Nanobody edits against DNA polymerase III subunit chi

The target is the chi subunit of DNA polymerase III from Gammaproteobacteria, part of the machinery that copies the bacterial chromosome. The site is a surface made mostly of loops and helices, where a patch of aromatic and other nonpolar side chains lies beside acidic ones. The binder is a nanobody. Every structure and every shift in binding described here is computed, not measured.

Target sequence: MTQIDFYTLADEQEAARLDFACRLIETIWRKGHQLYVFVDDDVAVAHLDELLWAFRADSFVPHARLDSQVQAPIHVGCDEAGGTHHDVLVNLAAQIPACFSRFERVTEIITADEQVLQNKREAWRFYRQRGYPLKHHDMRR

Starting nanobody: QVQLQESGGGLVQAGGSLRLSCAVSGIPASLAFMYWYRQAPGKQRELVAIITPEGRIKYADSAKGRFTISRDNTKNTVYLQMDNLKPEDTAVYYCNAYYDSQQYWGQGTQVTVSS

Here is the predicted structure of the unmutated complex.
């Protein structure tokens, strides 16, 4: 059954949320997992693609846009049907994608921003009401 | 069977140039994430350059402006042109490919830069 992980950050800025996401994505990939990173739209896809390219000057995590059809362990997309990866979904979008239950793990990332907090409170309720195991990682310290 | 074979290393004076080659067999280099790494004695292996299937290129700070990665798809070969070499560039240079959820490594080629 899909495991849901929520990470709560102290920062309210989306830039901090995306930086945390890039570092988490790298950690998950280095453990041998394949990931789908789900974002809101094509503008967000392009932005995250560039962030993953640039967030470390001395390394590169192998990633590609889902719609490029390039084989990569990390795909970035806004397609709710997802691709072929089933290990980890990193959800950076406002909505929960239809493909979420096909993954072994789903990651949600929360900032102190009020809109993100409310949106992810709704997401928590959605998962809880459906009986998914939930774990909260409090990164505020 | 997948094989990566580096060549082109050797001894060169500081300020000189070398061109390393990585001959790839068993997979199409054009569809792989192709890396050059290096490892100096007593140090950890470090990234030098990458070329992606889409042709995007990134260099480590130590290589920028001096090294050039390229790929010849007709020869299934990846190159590292190294210019203005410094003694600090002395290392074993490794070719690496990520393809179809697997990583492949070459045996390495020694580059020695004398002062």
């Amino acid at each position: 059954m899909t495991q849901i992980d929520f990470y709560t950050l102290a920062d309210e800025q989306e830039a901090a949320r995306l930086d945390f996401a890039c570092r988490l994505i790298e950690t998950i990939w280095r453990k041998g997992h394949q990931l789908y990173v789900f974002v809101d739209d094509d503008v967000a896809v392009a932005h995250l693609d560039e962030l993953l390219w640039a967030f470390r000057a001395d390394s590169f995590v192998p990633h590609a846009r889902l719609d490029s059809q390039v084989q990569a362990p990390i795909h970035v997309g806004c397609d709710e049907a997802g691709g072929t990866h089933h290990d980890v979904l990193v959800n950076l979008a406002a909505q929960i994608p239809a493909c979420f239950s096909r993954f072994e793990r789903v990651t949600e990332i929360i900032t102190a921003d009020e809109q993100v907090l409310q949106n992810k409170r709704e997401a928590w309720r959605f998962y809880r009401q459906r009986g998914y195991p939930l774990k909260h990682h409090d990164m505020r310290r | 069977q997948v094989q990566l074979q580096e060549s082109g290393g050797g001894l060169v004076q500081a300020g000189g140039s070398l061109r390393l080659s990585c001959a790839v067999s068993g997979i199409p280099a054009s569809l792989a994430f192709m890396y050059w790494y290096r490892q100096a004695p007593g140090k950890q292996r470090e990234l030098v350059a990458i070329i992606t299937p889409e042709g995007r290129i990134k260099y480590a700070d130590s290589a920028k402006g001096r090294f050039t990665i390229s790929r010849d798809n007709t020869k299934n070969t990846v190159y590292l042109q190294m210019d203005n070499l410094k003694p600090e560039d002395t290392a074993v240079y490794y070719c690496n490919a990520y393809y179809d959820s697997q990583q492949y490594w070459g045996q390495g080629t020694q580059v020695t830069v004398s002062s």

Numbering runs sequentially along each chain and follows no antibody scheme. In the starting model, the binder's F33, Y35, I50 and T52 gather around target F60. From CDR2, R56 pairs with target D49 and E50 while K58 hydrogen bonds to the target's backbone. CDR3 reaches target Q34, Q71 and P73. Each round edits the running best, which at first is this starting nanobody.

Round 1. If the running best acquires K58S/D100N/Q103H, which direction would binding move?

Prediction: Sharply downward, most likely. Beforehand, K58 in CDR2 hydrogen bonds to the backbone of target W53, R56 and S59, while in CDR3 the backbone of D100 bonds to target Q71 and Q103 has no lasting partner. The variant cannot be placed reliably on the target. Serine is probably too short to replace the lysine's bonds, though none of these edits is tested alone.

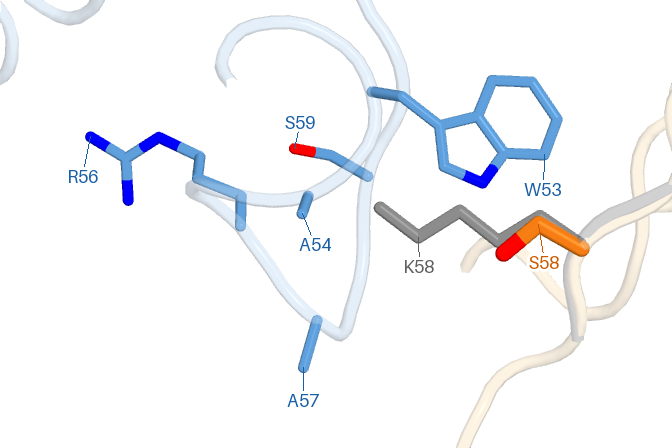
K58S is overlaid on the earlier pose near target W53, R56 and S59, with the old side chain gray, the new one orange and target residues blue. Each close-up shows one of several predicted models, with close polar atoms joined by dashes; the discussion ignores those that don't recur across predictions.

Round 2. True or false: relative to the running best, R56W/I57L would favor binding to the target.

Prediction: False; it would strongly disfavor binding. The binder's R56 forms salt bridges with target D49 and E50 and leans on target W53, which its CDR2 neighbor I57 only grazes. No dependable pose emerges after the edits. Tryptophan has no charge to offer the acidic residues, a plausible cause, although this round cannot separate it from I57L.

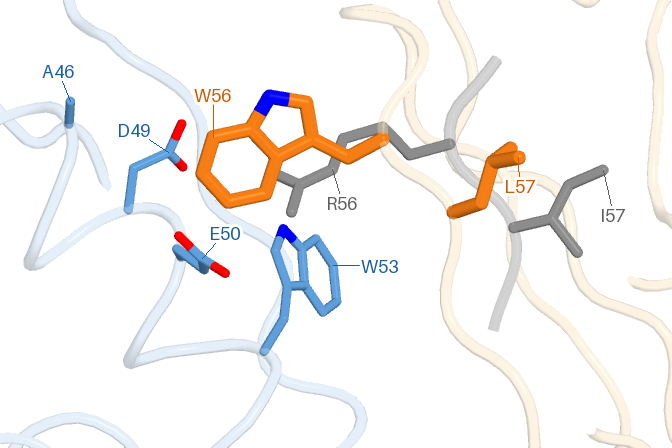
R56W/I57L is shown with target D49, E50 and W53.

Round 3. Does I50V bring about stronger binding than that of the running best?

Prediction: No; binding roughly matches that of the running best. Valine is one carbon smaller than isoleucine, yet this CDR2 residue still rests against target F60, which may be all that is needed here. Elsewhere, binder Y98 gains contact with target P62, and binder K58 loses touch with target A57. The edit is not kept.

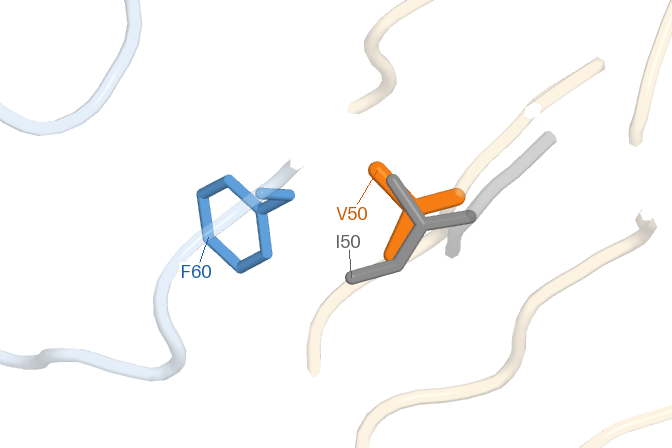
I50V is shown beside target F60.

Round 4. Supposing the running best acquires Y99H, which way would binding move?

Prediction: Downward, most likely. Y99 in CDR3 only brushes target Q71, and histidine finds no consistent partner. So small a change in contacts does not explain the decline.

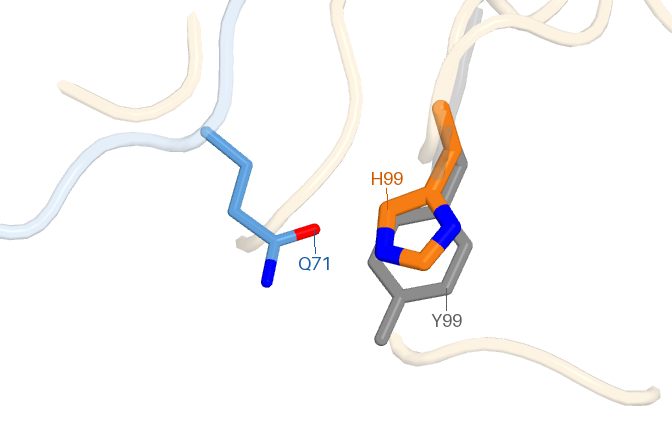
Y99H is shown near target Q71.

Round 5. True or false: F33G/Y35M/R56Q would favor binding compared with the running best.

Prediction: False; it would weaken binding greatly. In CDR1, F33 lies against target F60, P62, V70 and A72, and Y35 also meets target F60. The edits remove both rings along with the charge of binder R56, and the model finds no convincing placement. Lost nonpolar packing, lost salt bridges or both could be responsible.

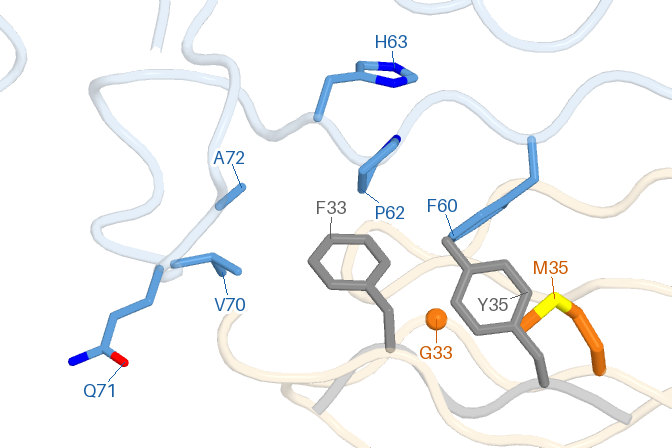
F33G/Y35M is shown with target F60, P62, V70 and A72.

Round 6. Does R56W alone give stronger binding than that of the running best?

Prediction: No, binding weakens severely. Without the arginine that pairs with target D49 and E50, the binder has no trustworthy pose. This edit is therefore enough to produce a loss like that of round 2. A large ring apparently cannot stand in for a flexible, positively charged side chain beside these carboxylates.

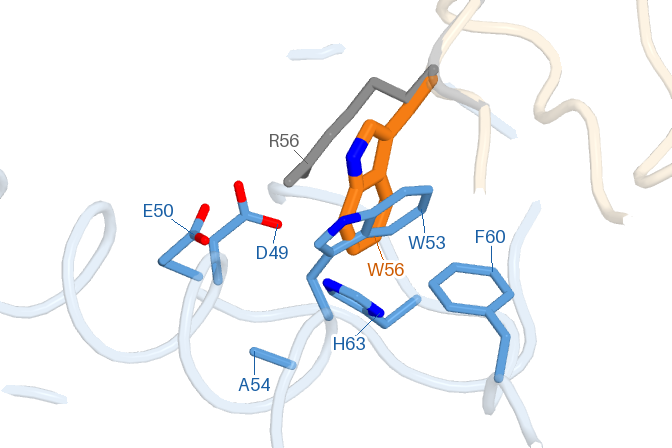
R56W is overlaid on the earlier pose near target D49, E50 and W53.

Round 7. If the running best takes on Y98H, where would binding go?

Prediction: Upward, most likely. Tyrosine at this CDR3 position sits against target P73, whereas histidine sits against target W29. The smaller, polar ring may fit this part of the site more comfortably. Y98H is carried forward into the running best.

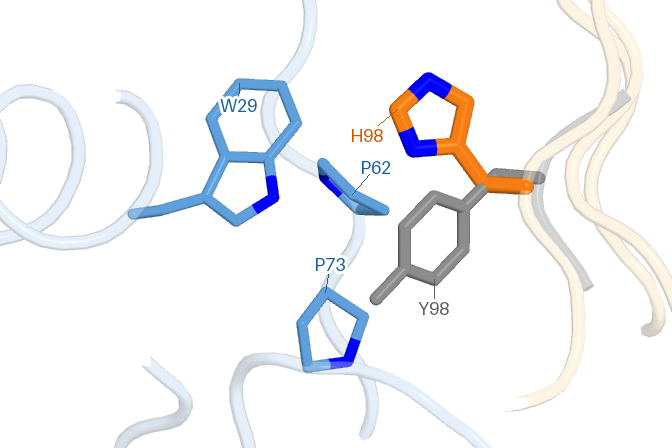
Y98H is shown among target W29, P62 and P73.

Round 8. True or false: relative to the running best, I50M would favor binding.

Prediction: False; binding would be essentially unaffected. The longer methionine keeps the contact with target F60 and also reaches target W53, with no computed benefit. Together with round 3, this suggests that binder position 50 accepts several aliphatic shapes. Isoleucine stays.

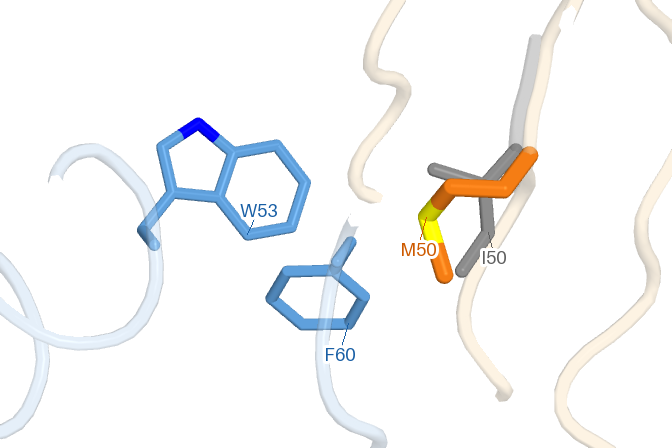
I50M is shown with target W53 and F60.

Round 9. Does I50V/H98Q bring about stronger binding than that of the running best?

Prediction: Yes, stronger binding results. Binder V50 still touches target F60, while Q98 exchanges the histidine's contact with target W29 for target P62 and P73. Binder F33 also picks up target H63. Since I50V made little difference in round 3, glutamine's fit against the prolines is the likelier cause, though the edits may act together. Both join the running best.

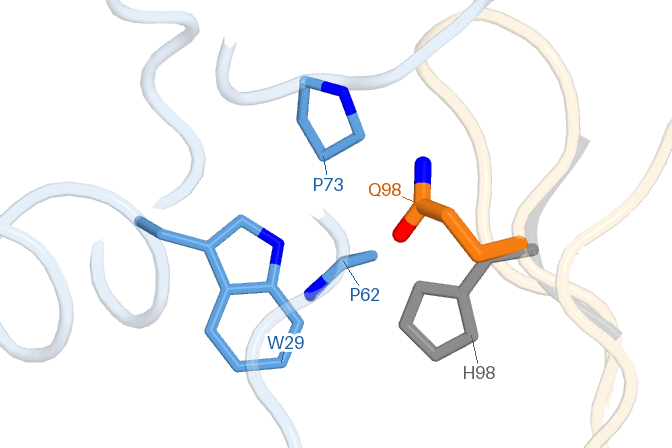
H98Q is shown among target W29, P62 and P73.

Round 10. Were the running best to acquire V50K/Q98I, which direction would binding move?

Prediction: Steeply downward, most likely. Binder V50 had been against target F60 and Q98 against target P62 and P73, but the variant settles into no reliable arrangement. Burying lysine's charge beside a phenylalanine could be costly, and branched isoleucine may fit poorly where glutamine lay. The two effects cannot be separated.

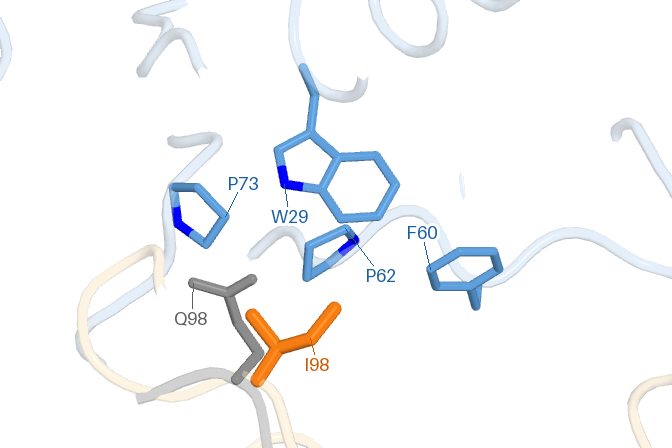
Q98I is shown with target W29, F60, P62 and P73.

Round 11. True or false: I57M/Y99V/S101M would favor binding relative to the running best.

Prediction: True. In CDR3, S101 by now only skims target Q34, whereas methionine stretches across target W29, G32, H33, Q34 and P73. Binder M57 grazes target W53 as isoleucine did, and V99 gives up tyrosine's faint touch on target Q71. Binder D100 gains a hydrogen bond to target Q34, while F33 and Q98 let go of target H63 and P73, respectively. The broad packing of M101 is a plausible explanation, but no variant isolates it. All three edits are carried forward.

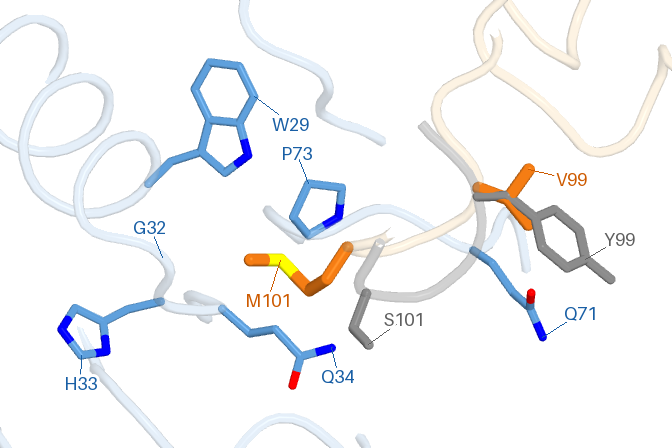
Y99V/S101M is shown with target W29, G32, H33, Q34, Q71 and P73.

Round 12. If the running best acquires F33I, which way would binding move?

Prediction: Far downward, most likely. The binder's phenylalanine spans target F60, P62, V70 and A72, and with isoleucine the placement becomes uncertain. Being hydrophobic seems insufficient here; the reach and flat face of the ring probably matter.

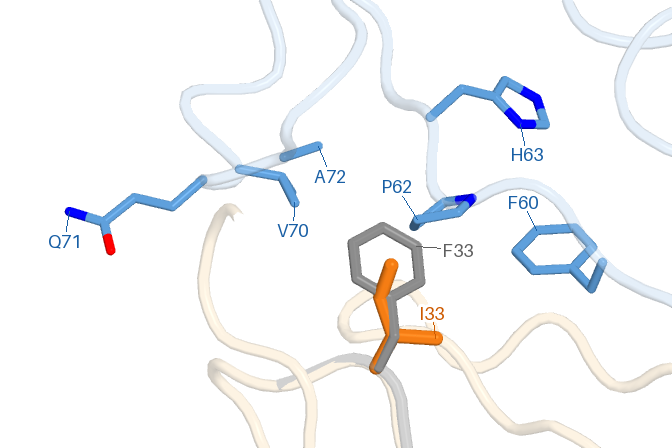
F33I is overlaid on the earlier pose near target F60, P62, V70 and A72.

Round 13. Does P53M produce stronger binding than that of the running best?

Prediction: No, binding weakens greatly. P53 in CDR2 rests on target V70, and the methionine variant yields no credible pose. Proline restricts the backbone, so it may also hold the loop in a shape that presents the binder's T52, R56 and K58 to the target.

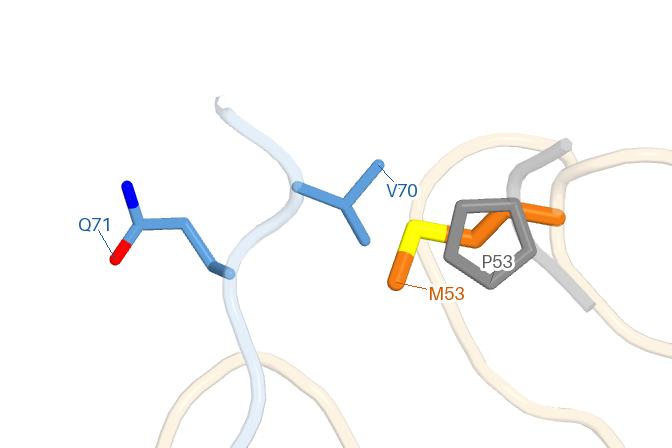
P53M is shown beside target V70 and Q71.

Round 14. True or false: relative to the running best, V50Y/R56V/D100M would favor binding.

Prediction: False; it would heavily disfavor binding. The edits put a bulky ring where valine met target F60, remove the salt bridges to target D49 and E50, and replace the aspartate that bonds to target Q34. The resulting complex is too uncertain to read, and any of these changes could contribute.

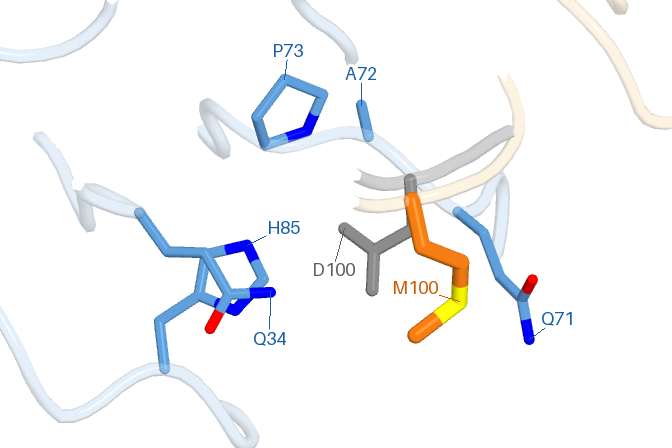
D100M is shown with target Q34, Q71, P73 and H85.

Round 15. Does F33N strengthen binding beyond that of the running best?

Prediction: No, binding becomes much weaker. Small, polar asparagine seems a poor match for the nonpolar surface of target F60, P62, V70 and A72, and the binder again lacks a well-defined position. As in round 12, the missing ring is the likely cause.

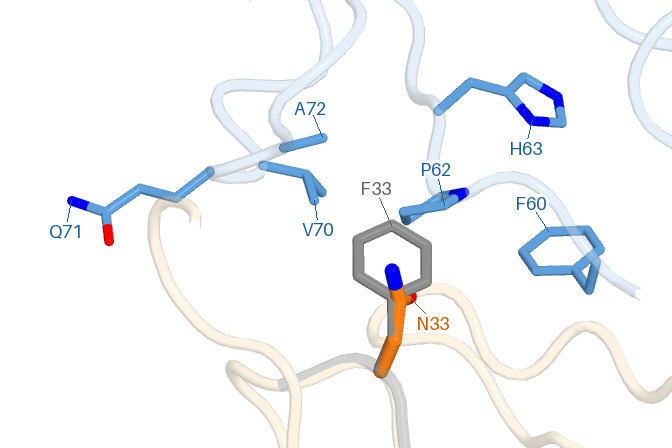
F33N is overlaid on the earlier pose near target F60, P62, V70 and A72.

Round 16. Supposing the running best takes on F33L/R56L/K58M, where would binding go?

Prediction: Downward, most likely. The modelled binder adopts a different pose, with L33 against target H137, L56 against target F20, R23, L24 and T27, and M58 against target F20. Removing the ring, salt bridges and backbone hydrogen bonds together presumably leaves too little to hold the original site, and the new contacts do not appear to compensate.

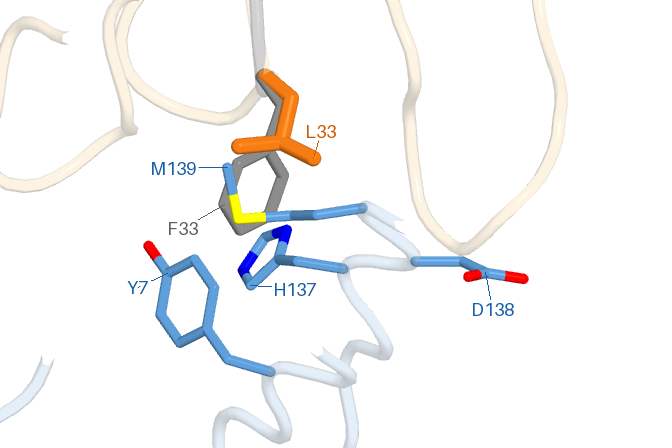
F33L is shown near target Y7, H137, D138 and M139, with the earlier binder overlaid on the variant's pose.

Round 17. True or false: T52S/R56D would favor binding compared with the running best.

Prediction: False; it would reduce binding sharply. Both CDR2 residues still touch target W53, but S52 loses threonine's contact with target F60 and D56 forms no salt bridges. Framework L47 also parts from target D58, while binder K58 regains target A57. Aspartate is probably repelled by target D49 and E50, and serine's missing methyl group may add to the cost.

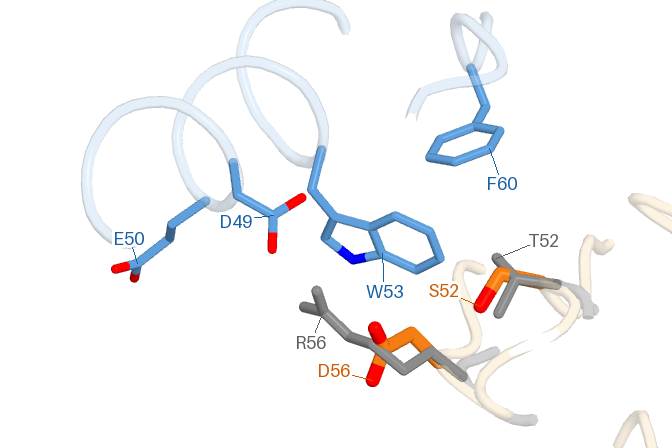
T52S/R56D is shown with target D49, E50, W53 and F60.

Round 18. Does R56F/Y59Q bring about stronger binding than that of the running best?

Prediction: No, binding weakens by a wide margin. Binder F56 keeps the contact with target W53 but cannot pair with target D49 and E50. Position 59 in CDR2 stays peripheral, brushing target F60 instead of A57. Binder F33 slips from target F60 toward W53 and H63, and binder L47 leaves target D58 and S59 for F60. The lost charge would fit the other substitutions at position 56, though Y59Q may contribute.

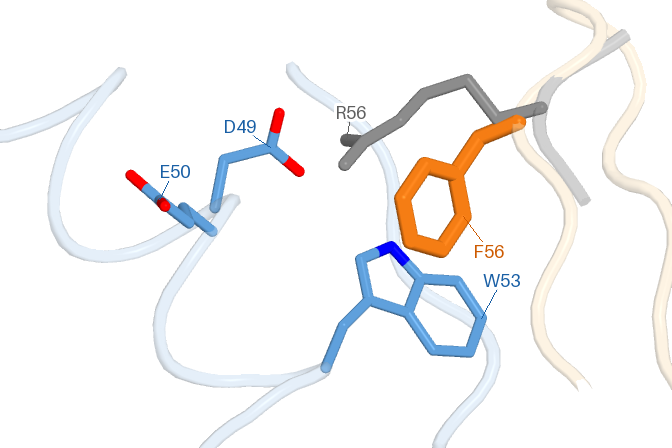
R56F is shown with target D49, E50 and W53.

The best design overall is the one from round 11. It differs from the start by I50V/I57M/Y98Q/Y99V/S101M and is predicted to bind far better, with a confidently modelled interface.

Final nanobody: QVQLQESGGGLVQAGGSLRLSCAVSGIPASLAFMYWYRQAPGKQRELVAVITPEGRMKYADSAKGRFTISRDNTKNTVYLQMDNLKPEDTAVYYCNAQVDMQQYWGQGTQVTVSS

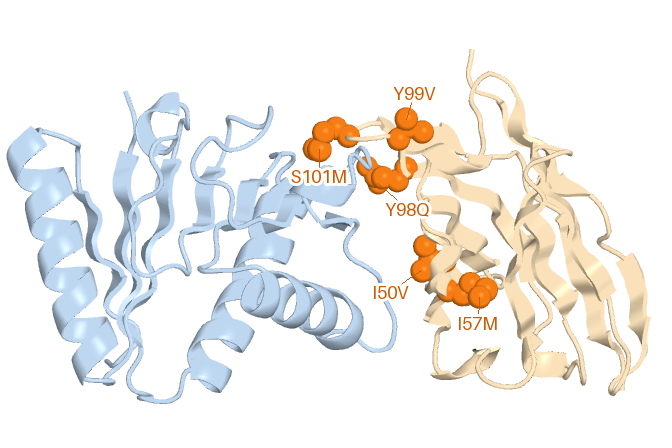
The whole final complex is shown with the target pale blue, the binder pale orange and the side chains that differ from the start as orange spheres.

The predictions favor a binder that covers the nonpolar patch around target F60 and meets the neighboring polar groups with positive charge. On the binder, that means phenylalanine at 33, supported by Y35, T52 and a modest aliphatic residue at 50, with proline kept at 53. It also means arginine at 56 for target D49 and E50 and, judging only from combined edits, lysine at 58 for the target's backbone. In CDR3, the favored combination has glutamine at 98 against target P62, aspartate at 100 bonding to target Q34, and methionine at 101 lying between target W29 and P73.

The predictions argue against removing the ring at binder position 33, replacing the proline at 53, or putting a neutral or acidic residue at 56. Lysine and tyrosine at 50 also look risky, although each appears only alongside other edits.